Interviewer: This site on endonuclease I from Megasphaera mixes arginines and lysines with nonpolar patches, across helices, strands and loops. Where should a binder offer charge, and where hydrocarbon? We start with a 70-residue minibinder.

Target: MHKNKRGTRSKYEETLLQNLKDRSVSFAYEQYSLKYTVEHTYTPDFVLPNGIIVEAKDGEGGYAHVGKSSYYRGSLDSAARGKMLRIKKLYPNLDIRFVFRTDQTLHSLGKKCSTWCKEHGFKYHIGDSIPDSWLKEEPKDTEGLLLKKRKEK

Starting binder: SREEYERMVDRFLERAKEAGMSEDEMSKAFTRLLNRLFGDEGPSHEYVKMLFDKLDRAQDAMVERDLAAQ

The two are predicted to dock like this:
């Protein structure tokens, strides 16, 4: 005799389960899953005239607040890192680079932003300007970039 | 207890990874969960650091898993 358990199953679902059991029909209940996707977008800070894409990290954001406590995660936190790695995989033709105001240490990894960039094949610059040498490079493949809609007037 | 909070945090992180939540959505939902658990007082600085280190490791692992599956 199966007892109804509250919390994970509605009474209606119990009715259907019991009907199947009464009819001696085998079934699977909550034993399978399907994956589905929701698309997200990334808007880079700058696209240079030659197609170099620049993500700027100023080191100012990245605070989390839990009650009266606050914790600084940094501007190149795990969410930002994950997004950039996913974008790089999806668009291997794009030339995406970082400009960091300072070469901060990544909290949970114990390594510098520059070290992380080298490990994952991102070109980078530390400073308050985009290098002249980047502006002088030959045009890049920008396949995949979508121009955002602009409001009239 | 800390052990109960850590089990709830671990369960949240596993469910978020299974749902395919974006890292940004995951960070926001995680912060909301912690505020519900700790209320206005909040955890110590050391404890909040440990909890966000768990989030960081989970997000990095999720990316590695997803990219390896492609």
């Amino acid at each position: 005799m199966h007892k109804n358990k509250r919390g994970t199953r509605s009474k209606y679902e119990e009715t259907l389960l019991q009907n199947l059991k009464d009819r001696s029909v085998s079934f699977a209940y909550e034993q399978y899953s399907l994956k589905y996707t929701v698309e997200h977008t990334y808007t880079p800070d700058f696209v240079l005239p030659n197609g170099i894409i620049v993500e700027a990290k100023d080191g100012e954001g990245g605070y989390a607040h839990v009650g009266k406590s606050s914790y600084y995660r940094g501007s190149l936190d795990s969410a930002a890192r994950g997004k950039m790695l996913r974008i790089k995989k999806l668009y291997p033709n794009l030339d995406i680079r970082f400009v960091f105001r300072t070469d901060q240490t990544l909290h949970s990894l114990g390594k510098k932003c520059s070290t992380w960039c080298k490990e994952h094949g991102f070109k980078y610059h530390i400073g308050d300007s985009i290098p002249d040498s980047w502006l002088k490079e030959e045009p890049k493949d920008t396949e995949g970039l979508l121009l955002k809609k602009r409001k009239e007037k | 207890s800390r052990e109960e909070y850590e089990r709830m945090v671990d369960r949240f992180l596993e469910r978020a990874k299974e749902a395919g939540m974006s890292e940004d959505e995951m960070s926001k939902a995680f912060t909301r969960l912690l505020n519900r658990l700790f209320g206005d007082e909040g955890p110590s600085h050391e404890y909040v650091k440990m909890l966000f280190d768990k989030l960081d490791r989970a997000q990095d692992a999720m990316v590695e898993r997803d990219l390896a599956a492609q």

Designer: Every structure and binding effect we discuss is a computed prediction, not a measurement. Each candidate makes swaps in the incumbent, the best binder so far, and is compared with it.

Interviewer: Binder E23, in helix 2, touches target A79 and forms a salt bridge with target R86. What does E23K do?

Designer: It comes out far behind in the prediction, with no reliable bound arrangement. Lysine probably turns attraction to R86 into repulsion.

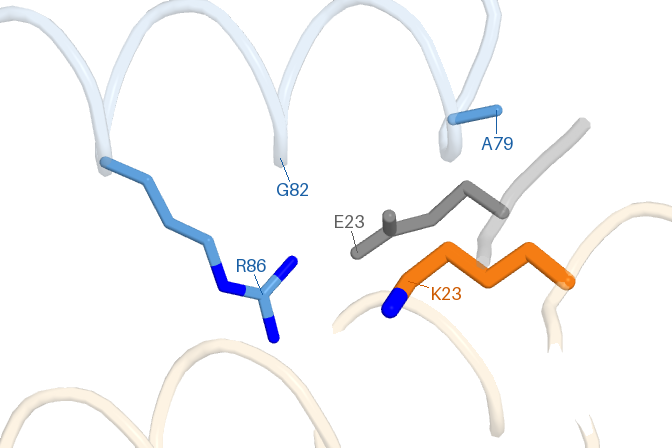
E23K near target A79, G82 and R86, with the old side chain gray, the new one orange and target residues blue. Dashes in these pictures mark polar contacts in a single prediction; some don't hold up in repeat predictions, and the text doesn't count them.

Interviewer: And D56S, in helix 3? The aspartate pairs with target R73 and hydrogen-bonds to S78 and S108.

Designer: The score is level, so D56 stays. Serine keeps only the S78 bond, suggesting the salt bridge is dispensable.

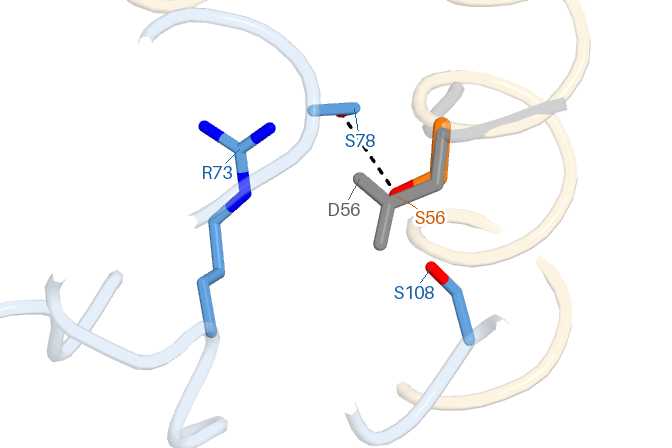
D56S with target R73, S78 and S108.

Interviewer: What about E23L, replacing that glutamate beside target A79 and R86?

Designer: It is computed to be favorable and becomes the incumbent. Leucine rests on target A79 and G82, while binder E41 gains a salt bridge to target K68. Covering those small helix residues apparently outweighs losing the R86 pairing and nearby hydrogen bonds to target R73.

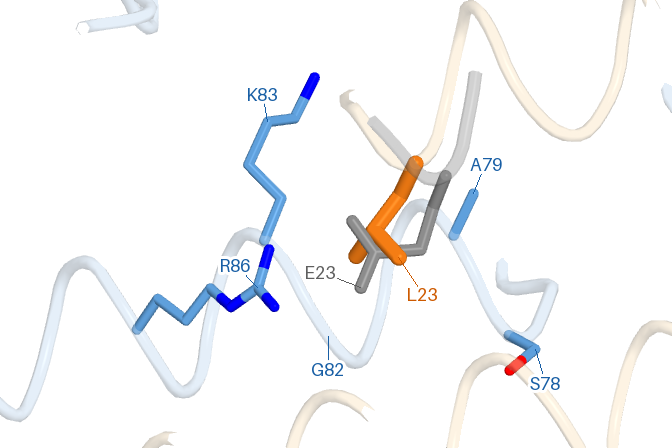
E23L with target S78, A79, G82, K83 and R86.

Interviewer: Take E18K, L34V, N35D and F38H. E18 has no stable contact. The others meet target V66, and N35 also hydrogen-bonds to the backbone of H65 and G67.

Designer: This candidate is inferior by the score. K18 grazes target Y36 and V34 still reaches V66, but H38 disengages and D35 keeps only the G67 bond. Exposing V66 may be the cost, though no swap is isolated.

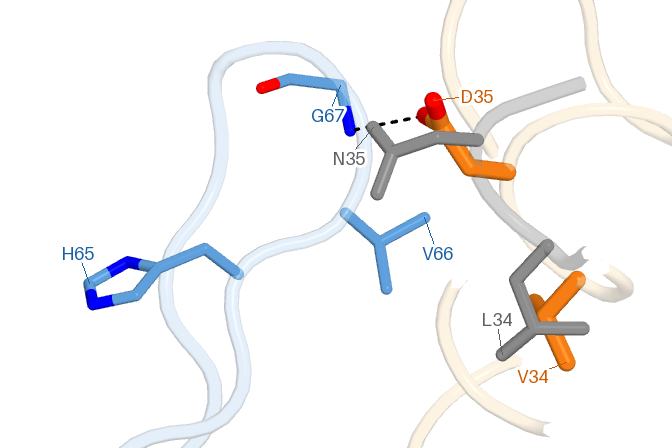
N35D and L34V with target H65, V66 and G67.

Interviewer: Now L23A, S27I, K49A and F52T. On the target, L23 covers A79 and G82, S27 brushes R73 and A79, K49 touches Y71, and F52 spans A64, V66, Y71 and R73.

Designer: Together they are computed to be unfavorable. I27 lies against R73 and A49 retains Y71, but A23 loses G82 and T52 reaches only Y71. The smaller side chains probably leave too much surface uncovered.

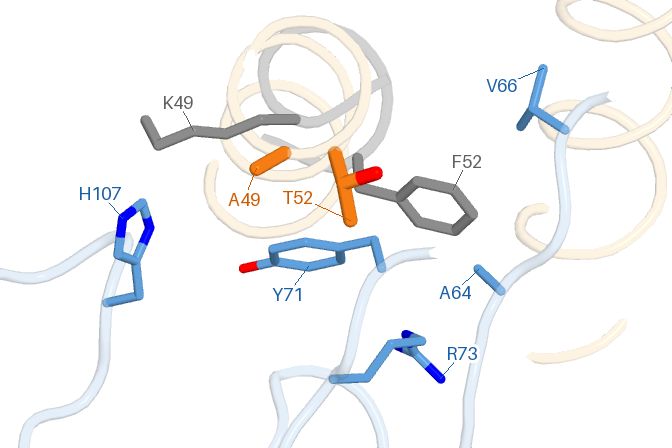
F52T and K49A with target A64, V66, Y71, R73 and H107.

Interviewer: How about H45D with Q59M? H45 touches target Y71 and bonds to the S70 backbone. Q59 lies on target S78 and A79, bonding to the latter's backbone.

Designer: The pair comes out ahead in the prediction and is carried forward. D45 keeps the S70 bond and adds hydrogen bonds to target S69, while M59 packs in the same place without a hydrogen bond. Either better polar pairing along the strand or more hydrocarbon against the helix could explain it.

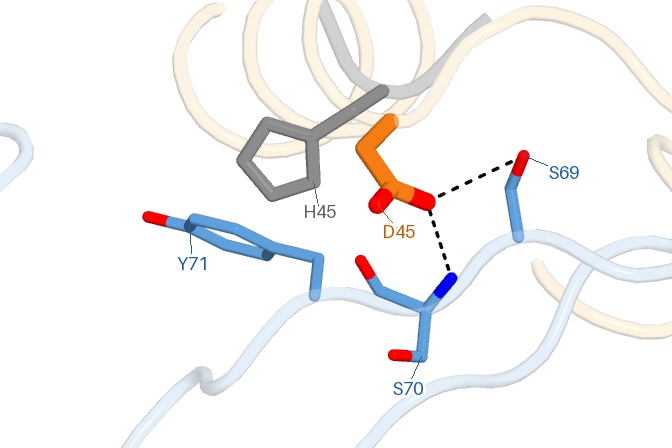
H45D with target S69, S70 and Y71.

Interviewer: Consider L23A, V48I, M59F and D66A. On the target, L23 contacts A79, G82 and R86, V48 meets V66 and Y71, M59 covers S78 and A79, and binder D66 pairs with R86.

Designer: The result is far inferior by the score. I48 touches more of the strand and F59 keeps methionine's partners, but binder D45 loses its S70 bond and some of its hold on S69. Both alanines retreat from R86. Any of these changes could contribute.

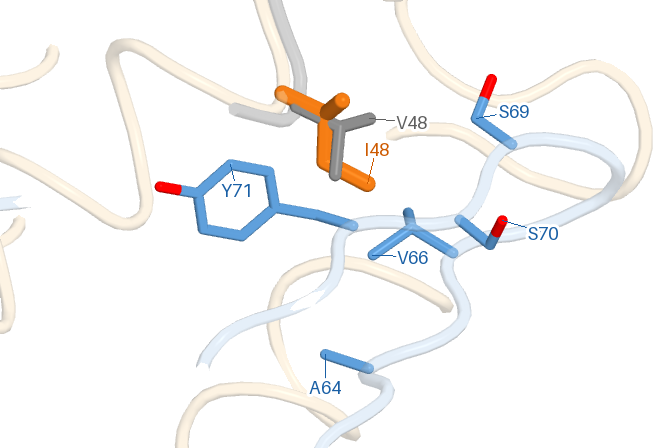
V48I with target A64, V66, S69, S70 and Y71.

Interviewer: And F52H with L67S? F52 sits on target A64, Y71 and R73, and L67 on target L85, R86 and K89.

Designer: They fall behind in the prediction. H52 loses R73, and S67 trades its packing for hydrogen bonds to K89. Both spots plausibly prefer nonpolar bulk.

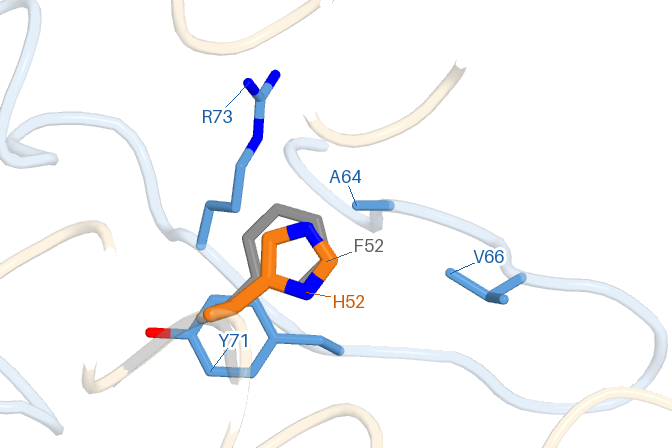
F52H with target A64, V66, Y71 and R73.

Interviewer: Then R11P, N35D, F52Y and M59K. R11 has no lasting contact. N35 bonds to the target backbone at H65 and G67, F52 meets target A64, Y71 and R73, and M59 meets S78 and A79.

Designer: The set is computed to be strongly unfavorable, and no trustworthy complex emerges. Proline may disrupt helix 1, or lysine may suit a basic surface poorly. We cannot judge the tyrosine separately.

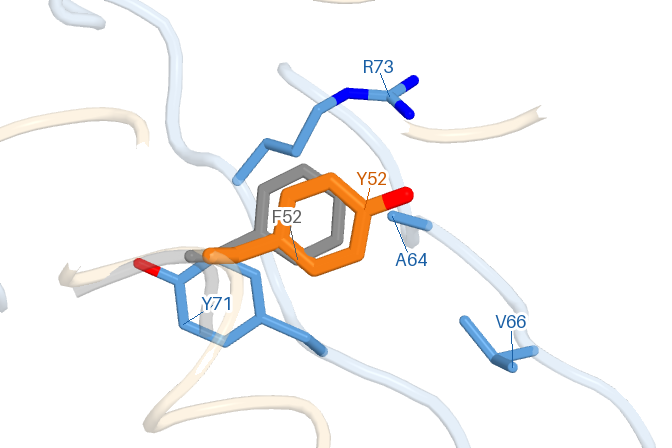
F52Y with target A64, V66, Y71 and R73.

Interviewer: What of R2E, S27V, D53E and L55F? R2 makes no steady contact. S27 hydrogen-bonds to target R73, D53 bonds to Y71 and touches S108, and L55 skims R73 and S78.

Designer: This candidate is superior by the score and takes over as incumbent. V27 packs against R73, E53 keeps S108, and binder R57 gains a bond to the S108 backbone. E2 and F55 make no stable target contact. Valine may suit arginine's hydrocarbon stem, but the credit cannot be divided.

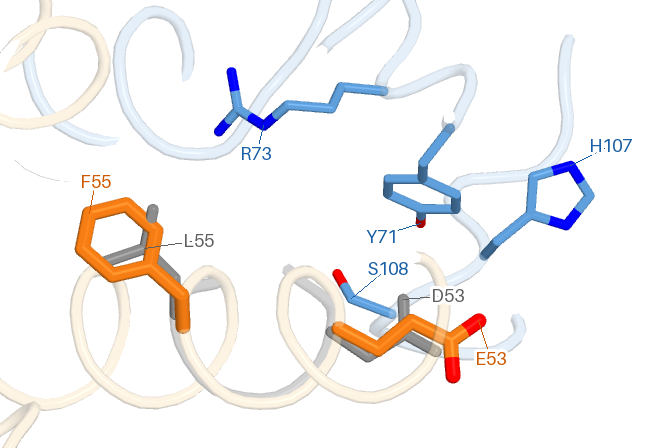
D53E and L55F with target Y71, R73, H107 and S108.

Interviewer: Next come L23Y and E41Y. L23 covers target A79, G82 and R86. E41, in a loop, holds target K68 through a backbone hydrogen bond and a salt bridge.

Designer: The prediction puts them behind. Y41 lets go of K68. Y23 adds contact with target K83 and a bond to R86, while binder V63 loses R86. More contacts need not mean a better fit.

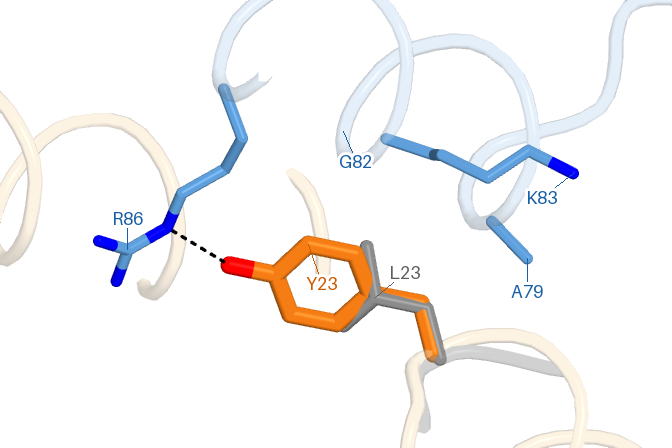
L23Y with target A79, G82, K83 and R86.

Interviewer: How do R15E, M21L, E41K and A58L fare? R15 and M21 only graze target R6 and H40, respectively. E41 holds K68, and A58 has no steady partner.

Designer: They roughly tie in the prediction, and the incumbent stands. E15 and L58 lack stable contacts, L21 still grazes H40, and K41 just brushes target G67 and K68. The K68 pairing seems to matter little.

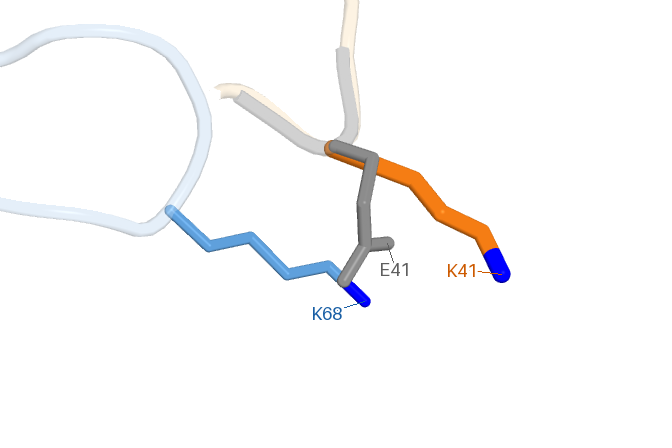
E41K with target K68.

Interviewer: And E41Y alone, replacing the glutamate that holds target K68?

Designer: It is computed to be neutral and is not kept, with tyrosine again losing K68. That points to L23Y as the liability in the earlier pair, perhaps because its ring is too bulky there.

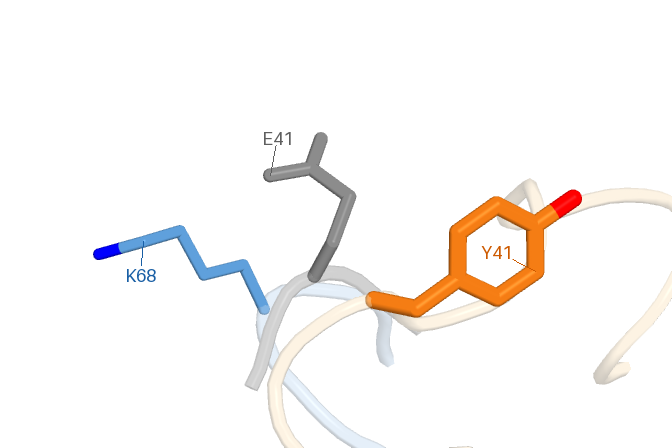
E41Y with target K68.

Interviewer: Binder S22 leans on target H40 and bonds to it through its own backbone. What about S22A?

Designer: The score is about the same, so serine remains. Alanine preserves both interactions, which suggests the hydroxyl is unnecessary.

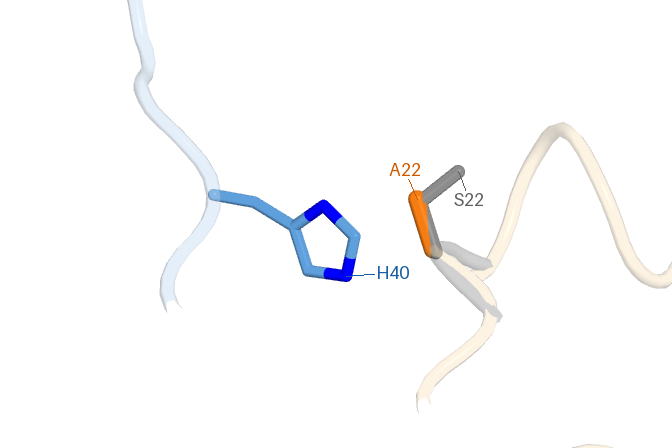
S22A with target H40.

Interviewer: Take R15L, F38M, V63F and L67Q. On the target, R15 grazes R6, F38 covers V66, V63 meets G82 and R86, and L67 meets L85, R86 and K89.

Designer: This one comes out far behind in the prediction. L15 has no stable contact, M38 and F63 keep the old partners, and Q67 only skims L85 and K89. Lost packing at 67 or crowding at 63 could be responsible.

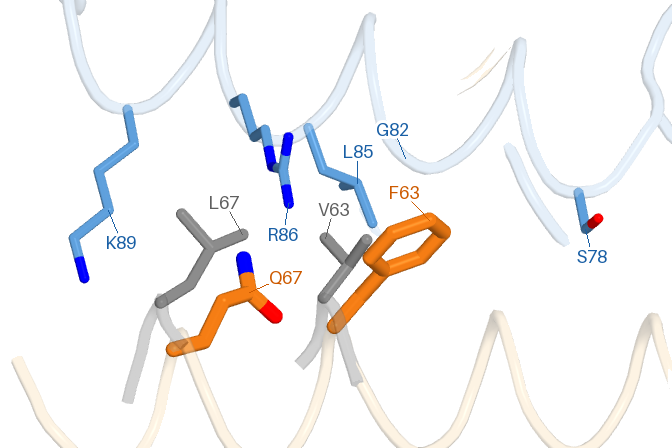
L67Q and V63F with target S78, G82, L85, R86 and K89.

Interviewer: And S44N with D56N? S44 brushes target S69, while D56 pairs with target R73 and bonds to S78.

Designer: The computed effect is negligible, and neither is kept. N44 still brushes S69, and N56 bonds to target Y71 and S78. As with serine, position 56 seems to manage without charge.

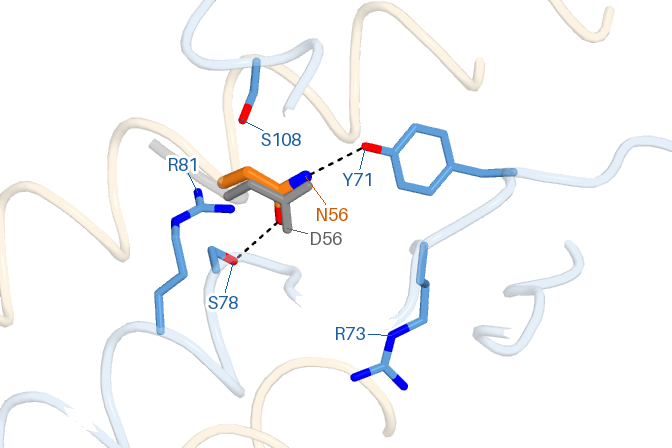
D56N with target Y71, R73, S78, R81 and S108.

Interviewer: Binder E53 rests against target S108. What does E53R do?

Designer: It draws level in the prediction, leaving the incumbent in place. Arginine touches S108 too, so this contact appears indifferent to charge.

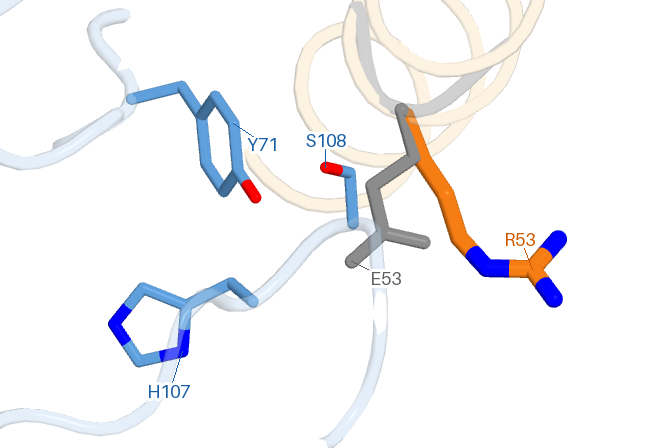
E53R with target Y71, H107 and S108.

Interviewer: Which design is best overall?

Designer: The one carrying R2E, E23L, S27V, H45D, D53E, L55F and Q59M. It is far superior to the start by the score, with a confidently predicted interface.

Final binder: SEEEYERMVDRFLERAKEAGMSLDEMVKAFTRLLNRLFGDEGPSDEYVKMLFEKFDRAMDAMVERDLAAQ

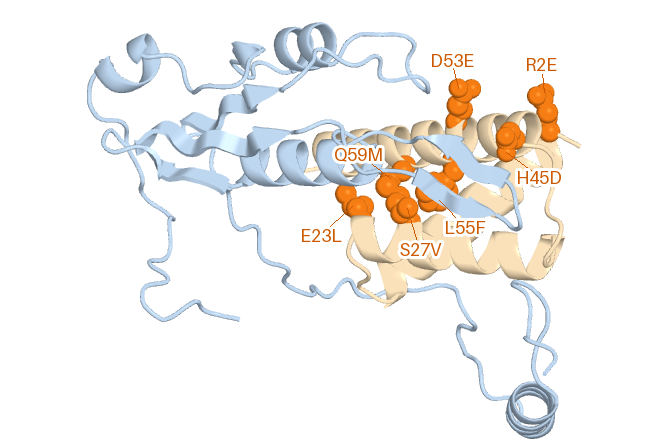
The final complex, with the target pale blue, the binder pale orange and side chains that differ from the start as orange spheres.

Interviewer: So what does this target want?

Designer: The predictions favor nonpolar cover over two areas. Against the target helix from S78 to K89, the binder uses L23, M59, V63 and L67. Leucine at 23 has the clearest support, since it improves the design by itself. Around target V66 and Y71, the binder places L34, F38, V48 and F52, with V27 against nearby R73.

Binder N35 and D45 supply hydrogen bonds along the target's strands and loop from H65 to S70, although evidence for these, as for most of the nonpolar positions, comes from grouped swaps. Charge appears optional at binder 41, 53 and 56, despite the basic surface.

The predictions argue against lysine or tyrosine at 23. More tentatively, they discourage alanine there, smaller or more polar residues at 52 and 67, and aspartate at 35.